The target was methylated-DNA--protein-cysteine methyltransferase from Alphaproteobacteria, a repair protein that transfers alkyl groups from damaged guanine onto one of its own cysteines. The site took in a strand and loop near its N-terminus, a nearby helix and part of a helix near its C-terminus.

Target sequence: MLTTATLPSPIGPITLVLRGDTIVICEFADRAARVAKQLETFFPDEETQDGAAPGPIVQAFEAYFSGDRDALDSLDTDPLGTDYERKVWQALRGVPAGNTTSYGAMAKELGSSPRAIGRANGRNPVCLIHPCHRVIGADGSLTGYAGGLDRKEWLLRHEGAMLAL

Starting binder, a 69-residue minibinder: QLTVDLSKYSKAELKRFERKVKKDFKKLGFTGYSKKALKFAVRIPIIAYDALKDDPEKYKKFFPANFLQ

The predicted pose of the binder on its target:
């Protein structure tokens, strides 16, 4: 049994899919086609029900959007994908709020290529908590983000990695 | 936490959301999807639609251009 909960945010509602206290999907609600694909691929025989996210998870998201930019760091996740994808997504959690890294730097760290890092980032099923928005071009360009570049810029400014507007 | 009452939407409106979802599935290369997957992908974006129409200037730039159409 998976629980689906949708939380408000300043940049649009966010949908969580949970198994108990573990977040398996985190995505903007207007991108639900991506969520449905992930569910059908990795949870084809599992029921989903609308329900409440656990209080500590809701509080973590509220704290994050209120300025406690490290508030999501302790949340438990299980993003499903290939072994390579999971390796990239885990490395993302090593990029703290207020910092960025580049596709090239991650590629060097993981023995990969910048294009392969970009593809894995685009498939990230647990956004924000696995912070693919913190990966940018070596020249500082935002390049891409599954939630849209306006959201990527907002998140980086919110976290103090870019000057506030 | 946000929810949606689908009964406030006509069959025609729900079909329009369904058509948009099928287009998104095609863009993702997601074919052969179950009825369950389609129902999920229709219901959840309606929550986002309600949030956007209640405060369109705040959220408009974050959503696809045709999301409200």
């Amino acid at each position: 049994m998976l629980t689906t909960a949708t939380l408000p945010s300043p940049i649009g509602p966010i949908t969580l899919v949970l198994r108990g206290d573990t977040i398996v999907i985190c995505e903007f609600a207007d991108r639900a086609a991506r969520v449905a694909k992930q569910l059908e691929t990795f949870f084809p025989d599992e029921e989903t029900q609308d329900g409440a996210a656990p209080g500590p998870i809701v509080q973590a998201f509220e704290a994050y959007f209120s300025g406690d930019r490290d508030a999501l760091d302790s949340l438990d996740t299980d993003p499903l994908g290939t072994d390579y994808e999971r390796k990239v997504w885990q490395a993302l959690r090593g990029v703290p709020a207020g910092n960025t890294t580049s596709y090239g730097a991650m590629a060097k760290e993981l023995g990969s290529s910048p294009r392969a890092i970009g593809r894995a980032n685009g498939r990230n099923p647990v956004c924000l908590i696995h912070p693919c928005h913190r990966v940018i071009g070596a020249d500082g360009s935002l390049t891409g983000y599954a939630g849209g570049l306006d959201r990527k810029e907002w998140l980086l400014r919110h976290e103090g990695a870019m000057l506030a507007l | 936490q946000l929810t949606v009452d689908l009964s406030k939407y006509s069959k025609a409106e729900l079909k329009r959301f369904e058509r948009k979802v099928k287009k998104d599935f095609k863009k993702l290369g997601f074919t052969g999807y179950s009825k369950k997957a389609l129902k999920f992908a229709v219901r959840i974006p309606i929550i986002a639609y309600d949030a956007l129409k209640d405060d369109p200037e705040k959220y408009k730039k974050f959503f696809p251009a045709n999301f409200l159409q």

All structures and changes in binding described here were computed, and none was observed in an experiment.

At the start, the binder's N-terminus ran alongside the target strand at Thr6. Its first two helices and the loop between them met the target helix spanning Ala32 to Glu40. Its third helix reached the target loop around Ile11, as well as Arg151 and Trp154. Each variant was made from the current lead and compared with it.

P45Y gave a better predicted binder and became the current lead. In the binder's second helix, Pro45 had rested against the target's Ala32, and tyrosine kept that contact while also reaching Asp30. Nearby, binder Ala41 came against target Ala32. Proline lacks the amide hydrogen needed for a helical hydrogen bond, so the benefit may have come from removing it more than from adding a ring.

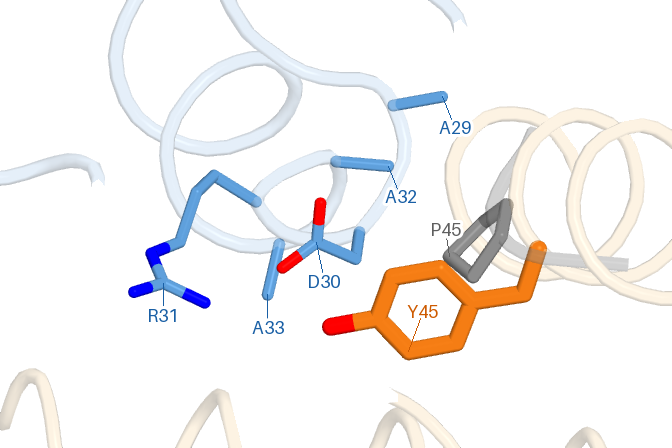
P45Y near target Asp30 and Ala32, with the old side chain in gray, the new one in orange and target residues in blue. These views use one predicted model apiece and draw its polar contacts as dashes; the text follows the consensus of the predictions, so the two can differ.

F62N ranked about the same as the current lead and was not kept. Phe62, in the binder's third helix, had lain against the target's Gly12, Asp30 and Arg151, whereas the small, polar asparagine met only Ile11. The ring's wider reach apparently added little to predicted binding.

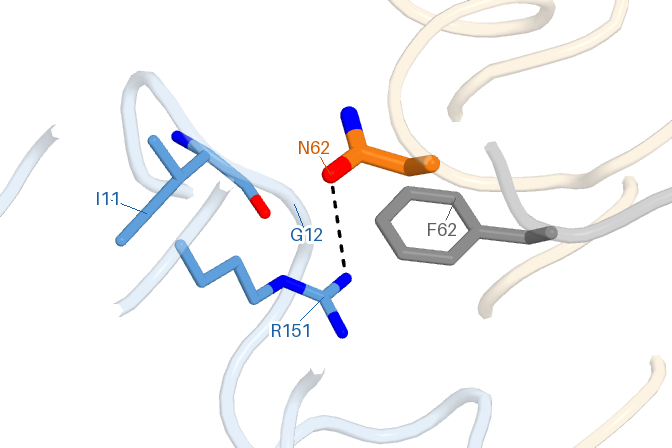
F62N with target Ile11, Gly12 and Arg151, the old binder overlaid on the new pose.

L28E made no clear difference in silico, so leucine stayed. At this position in the binder's first helix, both residues touched the target's Ala33 and Arg34 and made a backbone hydrogen bond to Lys37. A backbone bond needs no particular side chain, which may explain the tolerance. The new negative charge formed no salt bridge with either basic neighbor.

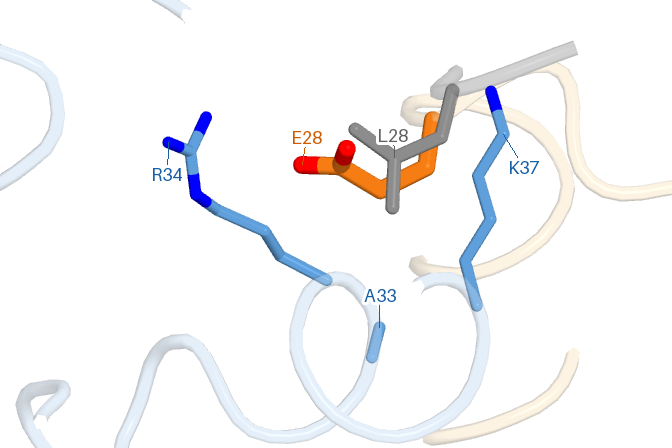
L28E beside target Ala33, Arg34 and Lys37.

With K58Y, the ranking was essentially unchanged and the current lead stood. Lys58, in the binder's third helix, had touched the target's Pro10 and hydrogen-bonded to its backbone. Tyrosine gave up both interactions and leaned on target Ile11, a trade that appeared to be even.

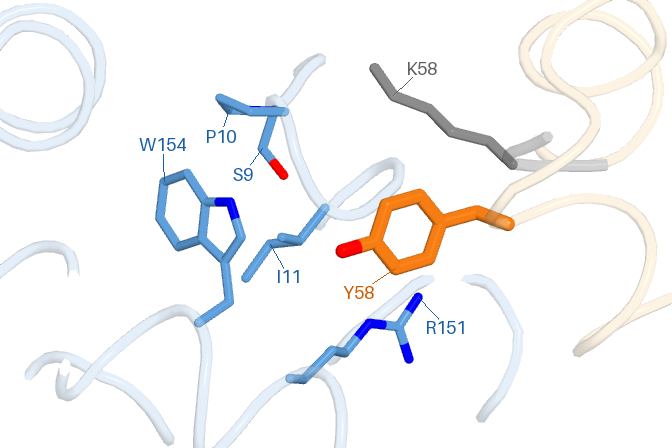
K58Y with target Pro10, Ile11, Arg151 and Trp154.

F30R underperformed in silico and was dropped. Phe30, in the loop after the binder's first helix, had sat against the target's Lys37 and Glu40, where a ring can cover the hydrocarbon parts of long charged side chains. Arginine lost the Glu40 contact and put a positive charge close to Lys37. Repulsion and reduced packing were both plausible causes.

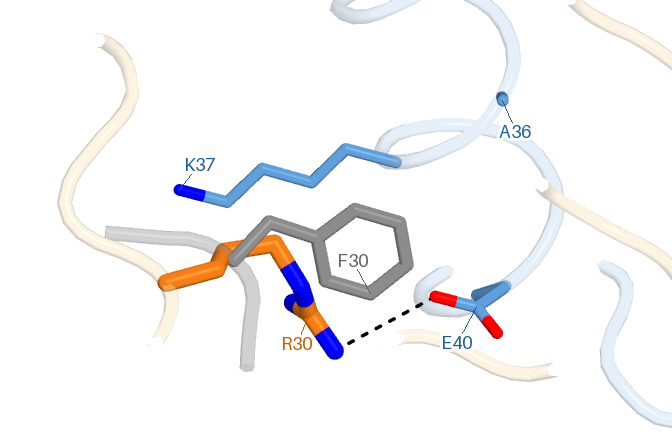
F30R next to target Ala36, Lys37 and Glu40.

A37L ranked level with the current lead and was not adopted. Ala37, in the binder's second helix, had only grazed the target's Ala36 and Glu40, while leucine settled against both and against Leu39. Binder Lys36 gained a salt bridge to target Glu47 but lost its bond to the Pro44 backbone, and binder Ser34 lost its hydrogen bonds to Glu40. The gains and losses may have canceled.

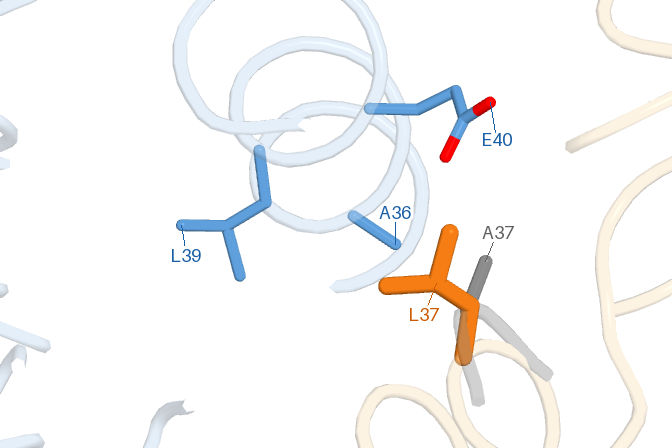
A37L against target Ala36, Leu39 and Glu40.

Y33T was a poorer predicted binder, and tyrosine was retained. Both residues, in the loop leading into the binder's second helix, merely brushed the target's Glu40, so the contacts did not explain the result. The ring may have supported the binder's own loop, which carried Phe30 and Ser34.

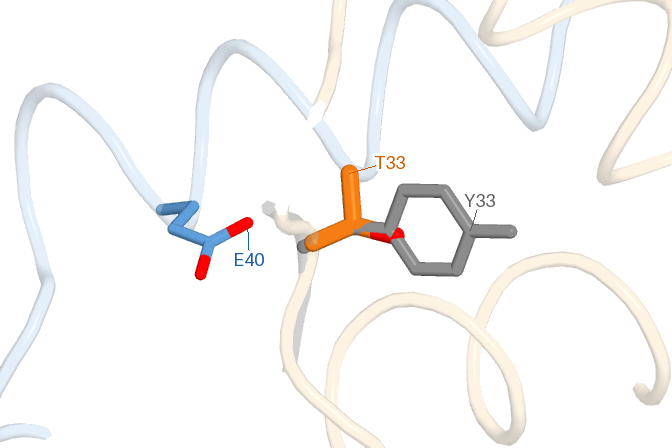
Y33T near target Glu40.

F25I neither outperformed nor underperformed in silico and was set aside. Phe25, in the binder's first helix, had covered the target's Ala33 and Ala36, small side chains that offer a shallow nonpolar surface. Isoleucine reached only Ala33, which suggested that a smaller hydrophobic group could suffice.

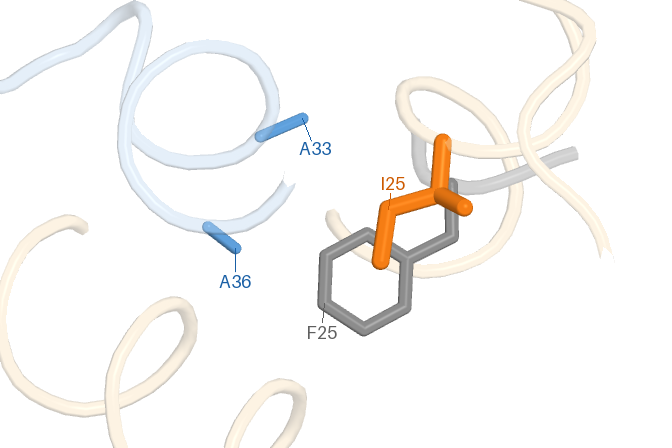
F25I facing target Ala33 and Ala36.

F25Y ranked worse and was discarded. Tyrosine also kept target Ala33 and lost Ala36, but since isoleucine had done the same harmlessly, that loss alone was an unlikely cause. Here binder Leu28 also lost its backbone hydrogen bond to target Lys37, and binder Phe30 came away from Glu40. The added hydroxyl may have fitted poorly and displaced this stretch of the binder.

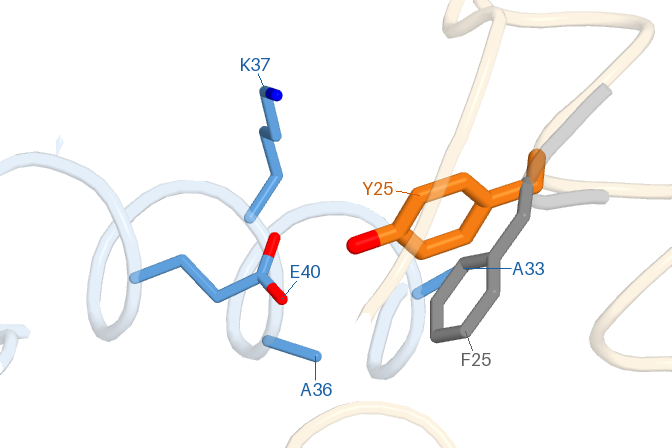
F25Y with target Ala33, Ala36, Lys37 and Glu40.

L52I outperformed the current lead in silico and replaced it, carrying P45Y along. Leu52, in the binder's second helix, had touched the target's Pro13, yet isoleucine made no lasting contact with the target. Elsewhere, binder Lys36 gained a hydrogen bond to the backbone of target Glu46 and binder Ala48 met Asp30, while other contacts slipped, including binder Arg43's packing against Asp50. These shifts gave no clear explanation, though the differently branched side chain may have altered how the binder's helices sat together.

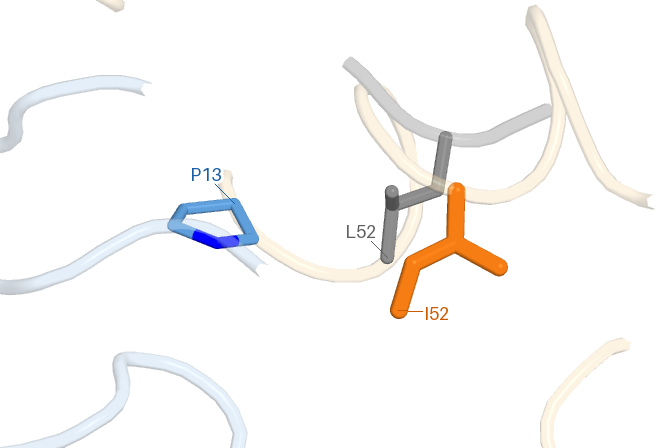
L52I near target Pro13.

For K61G, predicted binding stayed much as it was, and the edit was not carried forward. Lys61, in the binder's third helix, had been only in marginal contact with the target's Asp150, as was the glycine. Despite the opposite charges, the lysine had formed no salt bridge, so there was probably little to lose.

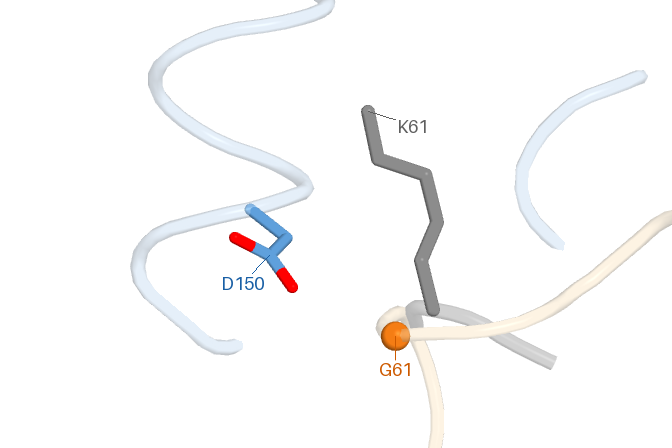
K61G near target Asp150.

Y45S ranked alongside the current lead, which kept its tyrosine. By this point binder Tyr45 only skimmed the target's Ala29, Asp30 and Ala32, and serine likewise skimmed the two alanines. That so small a residue could stand in supported the inference that the earlier gain came from removing proline.

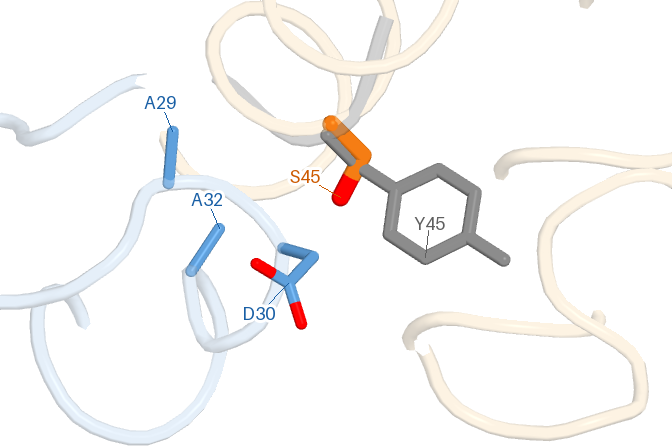
Y45S with target Ala29, Asp30 and Ala32.

K36N was neither a better nor a poorer predicted binder, so lysine remained. Lys36, in the binder's second helix, had hydrogen-bonded to the backbone of the target's Glu46, and the shorter asparagine made no persistent contact. The bond had come and gone among variants and was probably worth little, which also argued against it as the source of the L52I gain.

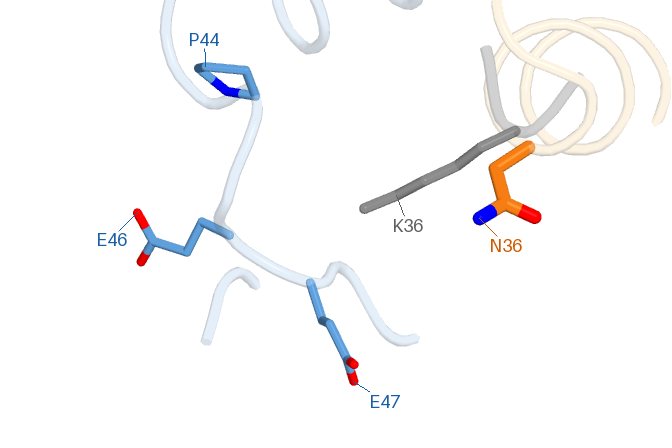
K36N near target Pro44, Glu46 and Glu47.

D24L left the ranking about where it was and was not taken up. Asp24, in the binder's first helix, had scarcely reached the target's Ala33, and leucine did no more. The position seemed too peripheral for a nonpolar side chain to bury useful surface.

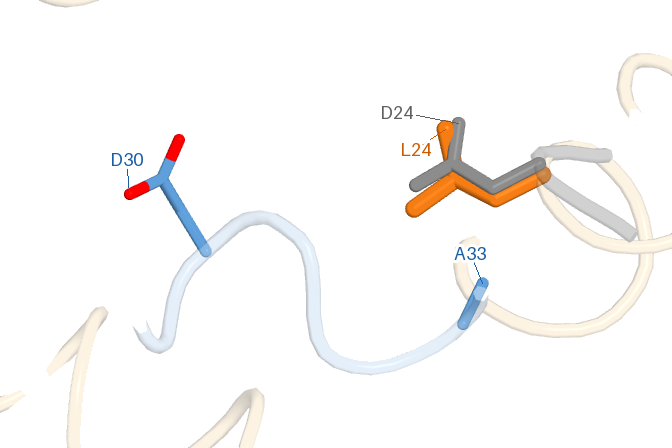
D24L near target Asp30 and Ala33.

I47Q performed on a par with the current lead in silico and was passed over. Ile47, in the binder's second helix, had rested on the target's Thr6, and glutamine hydrogen-bonded to that residue instead. Threonine has both a methyl and a hydroxyl group, which may be why either kind of partner served.

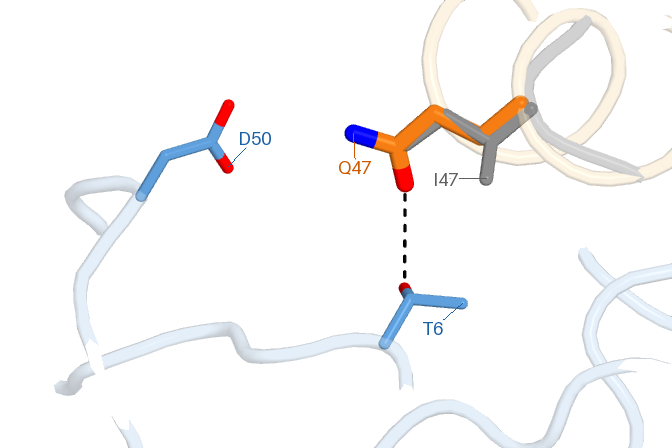
I47Q with target Thr6 and Asp50.

K58R brought no clear change in rank, leaving the current lead in place. In this background, binder Lys58 had only fleeting contact with the target's Pro10, and arginine found no steady partner. Together with K58Y, this suggested that the target asked little of the position.

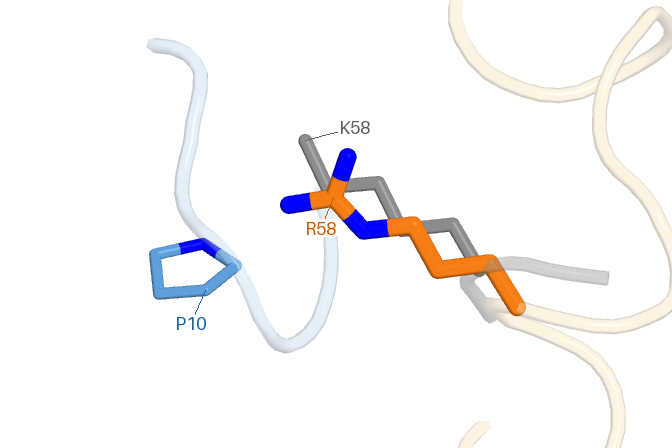
K58R near target Pro10.

A41T was a comparable predicted binder and was not kept. Ala41, in the binder's second helix, had touched the target's Ala32, and the larger threonine added Ala33. Further along that helix, Ile44 lost target Thr15 and Ala48 lost target Asp30, so the extra bulk may simply have redistributed the contacts.

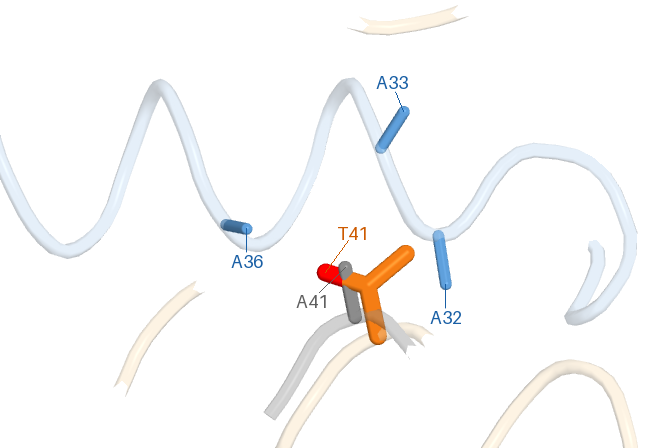
A41T against target Ala32, Ala33 and Ala36.

The best design overall was P45Y+L52I, which ranked better than the starting binder and had a confidently predicted interface.

Final sequence: QLTVDLSKYSKAELKRFERKVKKDFKKLGFTGYSKKALKFAVRIYIIAYDAIKDDPEKYKKFFPANFLQ

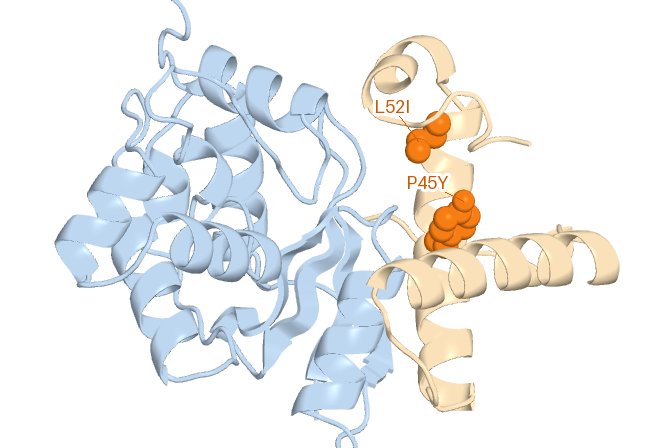
The final complex, with the target in pale blue, the binder in pale orange and the side chains that differ from the start as orange spheres.

The predictions favored a binder that covered the target helix from Ala32 to Glu40 with largely nonpolar side chains. Binder position 25 suited phenylalanine or isoleucine over target Ala33, and position 30 preferred phenylalanine to arginine against target Lys37 and Glu40. Binder Phe40 lay on target Thr4, Val35, Ala36 and Leu39, and binder Ile44 on Thr15, Ala29 and Ala32. Polar links ran from binder Leu2's backbone to target Thr6, from Ser34 to target Glu40 and from Arg43 to target Asp50, while binder Tyr59 lay along the Pro10 to Gly12 loop. From Phe40 onward in this account, those residues were never edited, so their roles rested on the modeled contacts alone.

Away from the closest contacts, the predictions favored tyrosine or serine in place of proline at binder position 45, isoleucine over leucine at 52 and tyrosine over threonine at 33, possibly through the binder's own shape. Binder positions 24, 28, 36, 37, 41, 47, 58, 61 and 62 tolerated the substitutions tried without a clear gain. The features to avoid, by these predictions, were a positive charge at binder position 30 beside target Lys37, tyrosine at 25, loss of the ring at 33 and proline at 45.